The target is a bacterial response regulator, or possibly one domain of it.

Target sequence: MASKILYIEDNPYAVQLVRDVMEIYGYELIEAYDGLTGVAVAARERPDLILMDINLPGIDGLEATSRLKASPELSYIPVIAVTANTSYGDRQRCIEAGCDGYVPKPVSIRDLMDTVRAFLVGIPSDTKTASPAPSSASASAFSAQK

Starting binder sequence: MSDEEVIEIVDIRYRTRRGREVTFEALIGRRKGERRYVLNFEDEEVAEEVREKMERFYRENGYEVTVRVIPPFEEGGRILFHVSMKAVKR

Predicted starting complex, target first:
Amino acid sequence: MASKILYIEDNPYAVQLVRDVMEIYGYELIEAYDGLTGVAVAARERPDLILMDINLPGIDGLEATSRLKASPELSYIPVIAVTANTSYGDRQRCIEAGCDGYVPKPVSIRDLMDTVRAFLVGIPSDTKTASPAPSSASASAFSAQK
Amino acid sequence: MSDEEVIEIVDIRYRTRRGREVTFEALIGRRKGERRYVLNFEDEEVAEEVREKMERFYRENGYEVTVRVIPPFEEGGRILFHVSMKAVKR
């Protein structure tokens, strides 16, 4: 059964990027476009992991996270903060709200998937690689004199 | 249909038509008869050149190509140019 990931993010273009990534990995992505809807969808769908943008309309991602972690039925779900602001104070606020992980914006596909797969323990990973040189086969496709 | 898929995330070094070298991140999914790409760019010229070359290459080689180009959007203080492509050989 494919892992189910909820992405709570108000920018539909950011959602589509992540959806395209998750489809390649075979994960099911469900989305919510504001914090209140995100909490409701999490309760209904019980995803295996939540990607939480902090800057959301309505209640923000920190408040949404606090609500999820206050619920005994939902508090076990890993919550990964996705945020452009990496200041010390913002990281501390994410920790205090109960975030389990953190991915900076703009999202690197490698950083995102390394973090997601680390929290989906027991899911086979095919690309947990620290910045290796591209493989010759892959690079040849993009050497695209073709 | 097999669900055996090889997935790679690579940094691609690319030389533009004007001779400029850039690097961009690519997610590549490969299955029997199918290639899927998620490409992230921070440079519009590079995004257009790479999309055009890849689309032409696959179409000239008998693939049905579906391309999604997301309108440029700001994320983390950067403007992103996202291209998704699927090539299926029949």

Every structure and binding outcome here is a computed prediction, not a measurement.

Trial 1 makes I7→K and I28→F, and in simulations of the complex this variant is predicted to bind far less favorably than the starting binder. On the first strand, K7 still lies against target I24 and Y25, but brings a charge to that hydrophobic patch. F28, on the second strand, keeps target S138 and adds S135. Binder R36 trades its hydrogen bond to the target I24 backbone for a salt bridge with target E23. The mutations' effects cannot be separated, and the starting binder remains the working design.

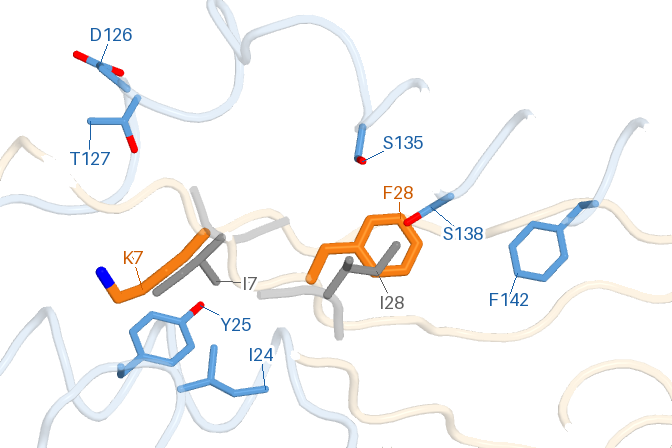
I7→K and I28→F near target I24, Y25, S135 and S138, with old side chains gray, new ones orange and target residues blue. Here and below, any dashes link polar atoms that lie close in one sampled model; the discussion ignores those that don't recur across predictions.

Trial 2 makes V38→K on the third strand. Compared with the working design, this binder shows a large loss of predicted affinity. Valine sits against target D20, V21 and I109, whereas lysine touches D20 and I24, and binder R36 again loses its hydrogen bond. Even with an aspartate nearby, a charged side chain seems a poor substitute for nonpolar contact with V21 and I109.

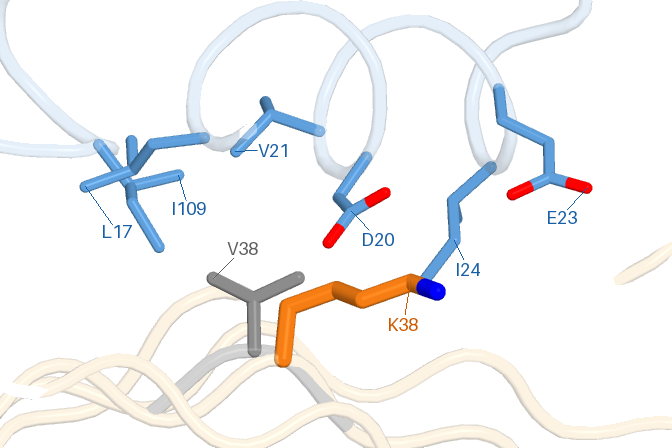
V38→K among target D20, V21, I24 and I109.

In trial 3, the computed effect of I7→T on binding is strongly negative. Threonine keeps target Y25 but loses I24, and the hydrogen bond from binder R36 goes too. Smaller and more polar than isoleucine, it probably covers too little of the patch.

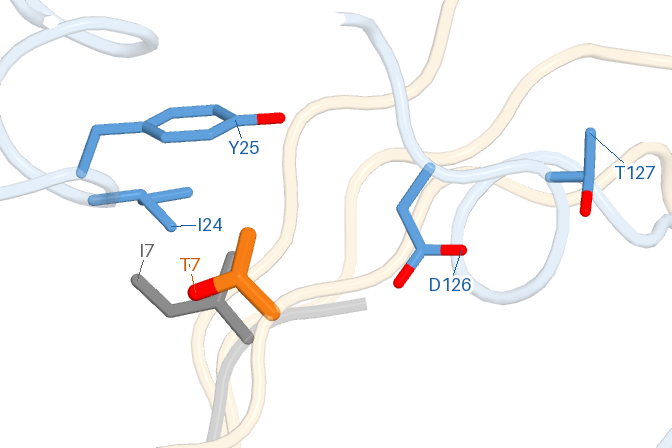
I7→T beside target I24 and Y25.

With V38→I and E75→K installed in trial 4, the binder is predicted to be about equivalent to the working design. I38 keeps valine's contacts and adds target I24. On the fifth strand, K75 gives up glutamate's contacts with target K105, P106 and the V107 backbone, perhaps repelled by K105. The binder also shifts, and its E25 loses hydrogen bonds to target S108 and I109. A gain may be offsetting a loss, and neither mutation is kept.

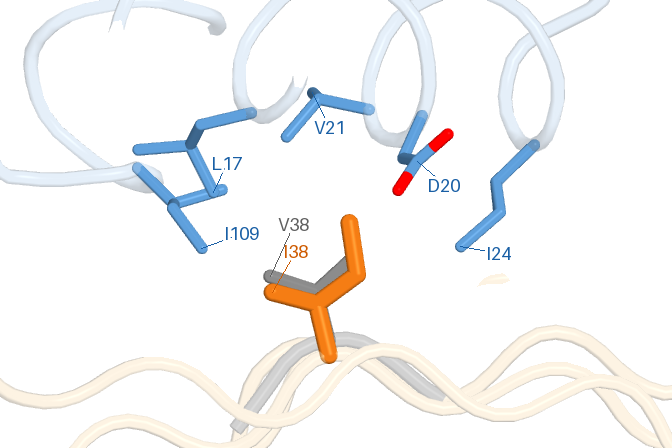
V38→I near target D20, V21, I24 and I109, with the old binder laid onto the new pose.

In trial 5, I9→G with R78→K produces much looser modelled binding than the working design. First-strand I9 normally rests on target I109 and R110, with a backbone hydrogen bond to R110, while sixth-strand R78 rests on target P106. The variant has no reliable predicted placement. Glycine removes a hydrophobic side chain and can destabilize a strand, but either mutation could contribute.

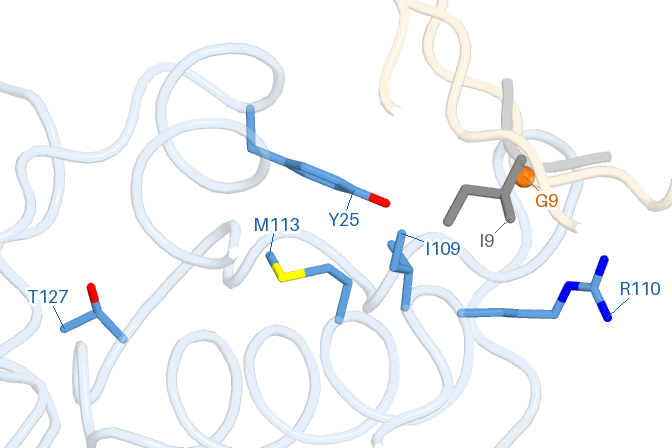
I9→G near target I109, R110 and M113.

Trial 6 makes I9→S and E74→M, and the variant is computed to bind far less favorably than the working design. S9 retains the backbone hydrogen bond to target R110 but no longer nestles against I109 and R110. On the fifth strand, E74 only grazes target N11, and M74 finds no lasting partner. The missing isoleucine side chain is the likelier cause, though it is not tested alone.

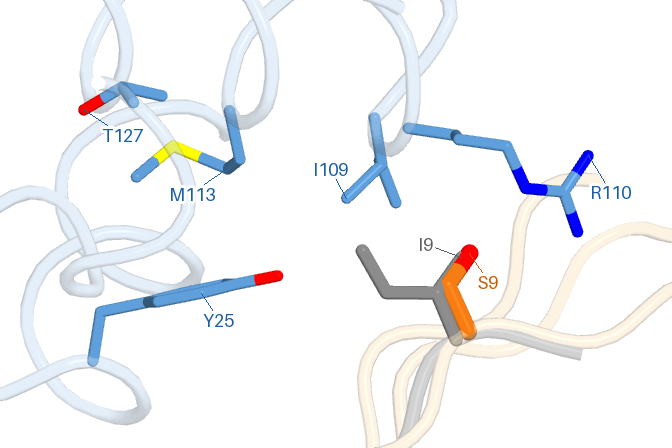
I9→S near target I109, R110 and M113.

Trial 7 makes L27→Y on the second strand. Against the working design, predicted affinity falls sharply. Leucine fits among target V21, I24, Y25 and I109, while the tyrosine variant cannot be placed with confidence. A rigid ring with a polar tip may be too much for this hydrophobic pocket.

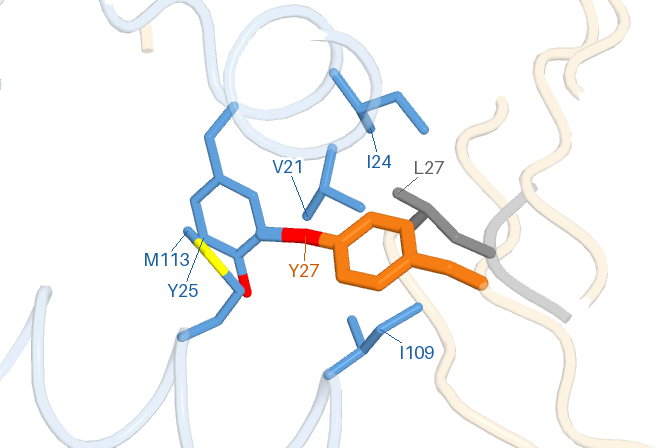
L27→Y among target V21, I24, Y25 and I109.

In trial 8, L27→K has a strongly negative effect on computed binding. Again no dependable arrangement of the complex emerges. Occupying leucine's place would mean burying a charge among nonpolar side chains, which is likely to be costly.

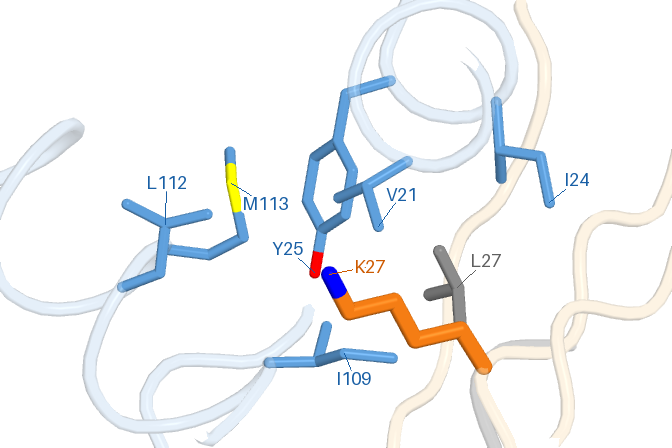
L27→K near target V21, I24, Y25 and I109, with the variant laid onto the earlier design's pose.

With D11→S in trial 9, the binder is expected to be much inferior to the working design. This first-strand aspartate forms a salt bridge with target R110, and the short, neutral serine makes no steady contact. Losing the charge pair is the plausible cause.

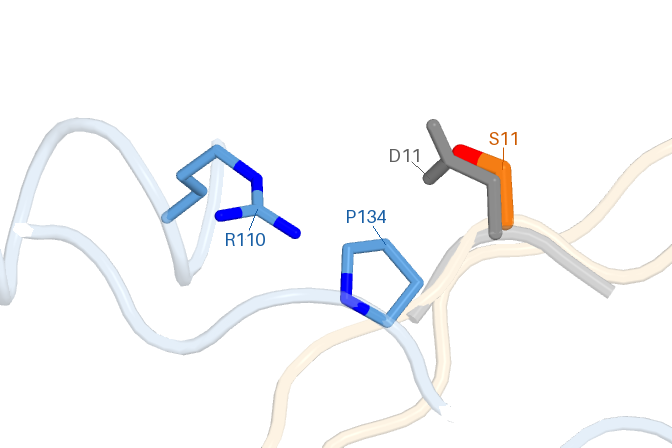
D11→S beside target R110.

In trial 10, I7→L with R30→W gives looser predicted binding than the working design. L7 still meets target I24 and Y25, but binder R36 again exchanges its backbone hydrogen bond for a salt bridge with target E23. Second-strand R30 only brushes target S138, and W30 has no stable contact. All three replacements of I7 disturb R36, suggesting that isoleucine's shape matters, although W30 may share responsibility here.

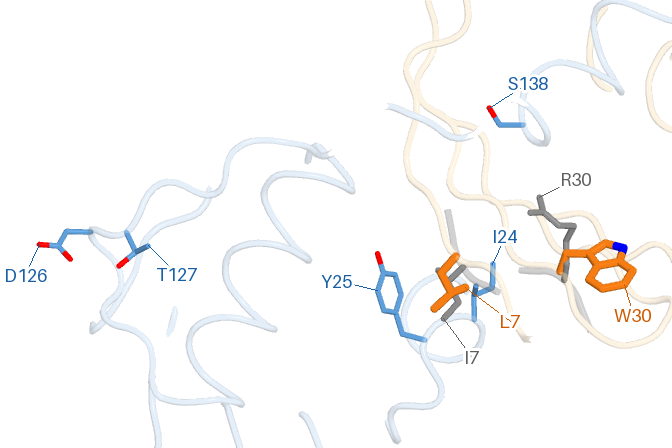
I7→L and R30→W with target I24, Y25 and S138.

Trial 11 makes R15→T on the first strand, and the variant is predicted to bind more favorably than the working design. Arginine has no steady target contact, and threonine just grazes target Q145. Binder S84 gains a hydrogen bond to target D20, but so it does in several unfavorable variants. The contacts therefore do not explain the gain, though threonine generally suits strands. R15→T joins the working design.

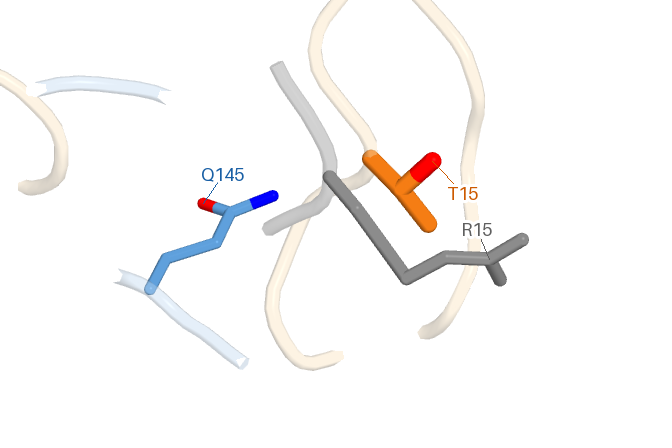
R15→T near target Q145.

Trial 12 makes L27→V. Relative to the updated working design, the binder loses predicted affinity. Valine keeps target I24 and I109 but falls short of V21 and Y25, and binder V38 loses contact with target I109. The pocket appears underfilled, though the penalty is milder than with tyrosine or lysine.

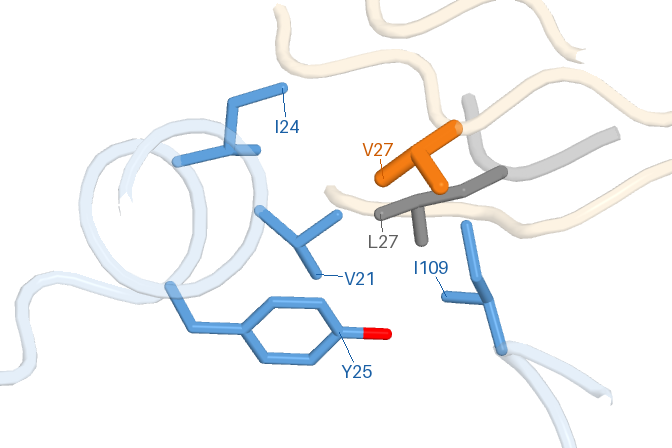
L27→V among target V21, I24, Y25 and I109.

In trial 13, the modelled effect of V6→I with I9→Q is strongly negative. First-strand V6 has only a glancing contact with target A130, whereas I9 lies against I109 and R110. The variant yields no trustworthy placement. Every replacement of I9 comes with a second mutation, but their shared outcome points to a need for hydrophobic bulk there.

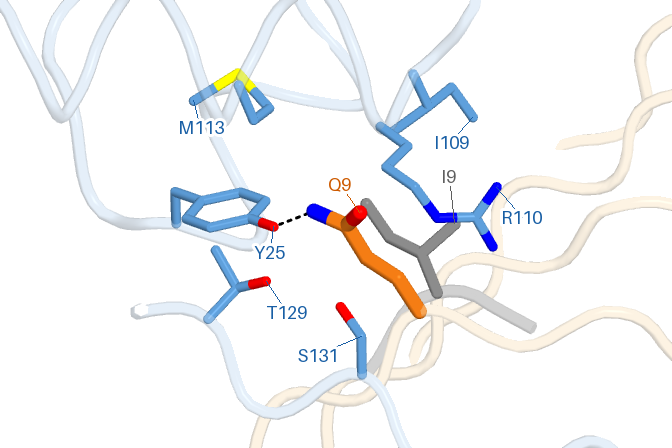
I9→Q near target I109, R110 and M113.

With F73→Y in trial 14, the binder is predicted to be about as good as the working design. Either ring lies on target Y13 and A14 from the fifth strand, so the added hydroxyl seems merely tolerated. Elsewhere, binder V50 loses contact with target F142. The mutation is not kept from this trial.

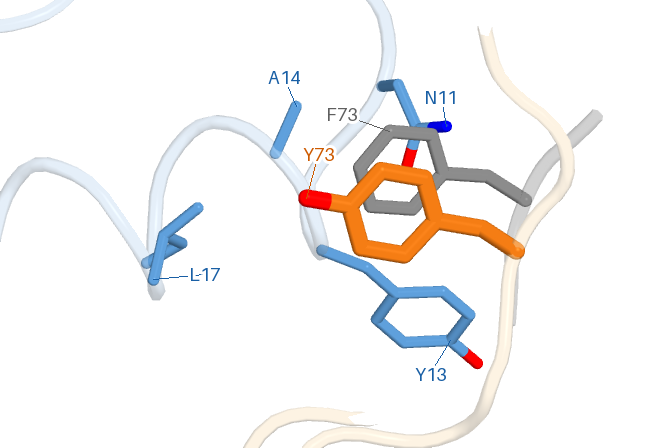
F73→Y against target Y13 and A14.

In trial 15, F73→Y with E75→D produces tighter computed binding than the working design. Y73 again rests on target Y13 and A14. E75 in the working design touches only target K105, whereas D75 forms a salt bridge with it, contacts P106 and hydrogen-bonds to the V107 backbone. Since F73→Y alone is neutral, the gain probably comes from aspartate, whose shorter side chain may position the charge better. Both mutations join the working design.

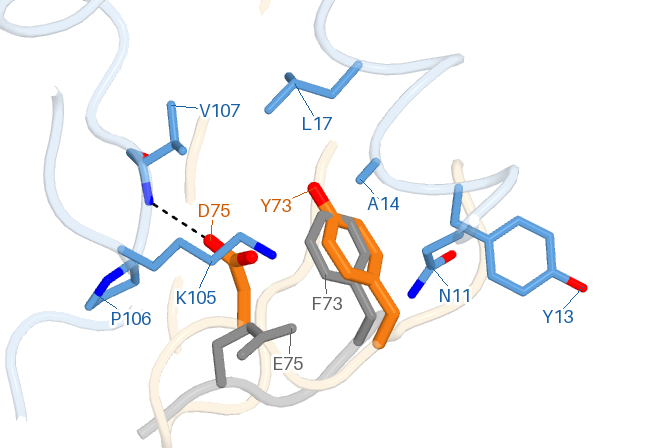
E75→D and F73→Y with target Y13, A14, K105, P106 and V107.

Trial 16 makes R30→T and Y37→F, and the variant is expected to bind about as favorably as the working design. Neither residue at position 30 holds a target contact, and both rings at third-strand position 37 only skim target I24. These positions appear peripheral, and neither mutation is kept.

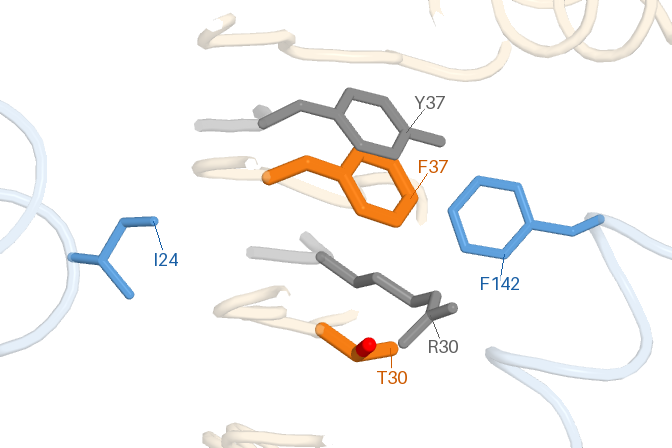
Y37→F and R30→T with target I24 and F142.

The best design overall carries R15→T, F73→Y and E75→D. It is predicted to bind far better than the starting binder, with a confidently modelled interface.

Final binder sequence: MSDEEVIEIVDIRYTTRRGREVTFEALIGRRKGERRYVLNFEDEEVAEEVREKMERFYRENGYEVTVRVIPPYEDGGRILFHVSMKAVKR

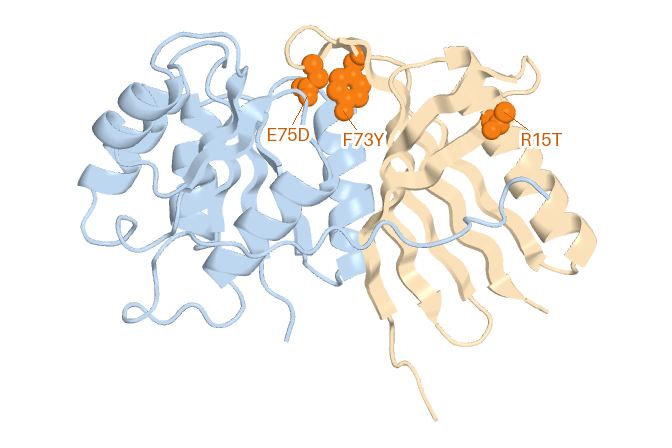
The final complex, with the target pale blue, the binder pale orange and side chains that differ from the start as orange spheres.

Against this target, the predictions favor well-fitted aliphatic side chains over the helical surface formed by target V21, I24, Y25 and I109. On the binder, that means isoleucine at 7 and 9, leucine at 27, and valine, or possibly isoleucine, at 38. They also favor acidic partners for the target's basic residues: binder D11 for R110, and binder D75 for K105 and the nearby V107 backbone. Either phenylalanine or tyrosine at binder position 73 can cover target Y13 and A14, and threonine is preferred to arginine at 15, for unclear reasons.

The changes to avoid are charged, polar or undersized side chains at the hydrophobic positions, a bulky ring at 27, and loss of the charge at 11. The hydrogen bond from binder R36 to the target I24 backbone also looks worth preserving, since every variant seen to lose it is predicted to bind less well.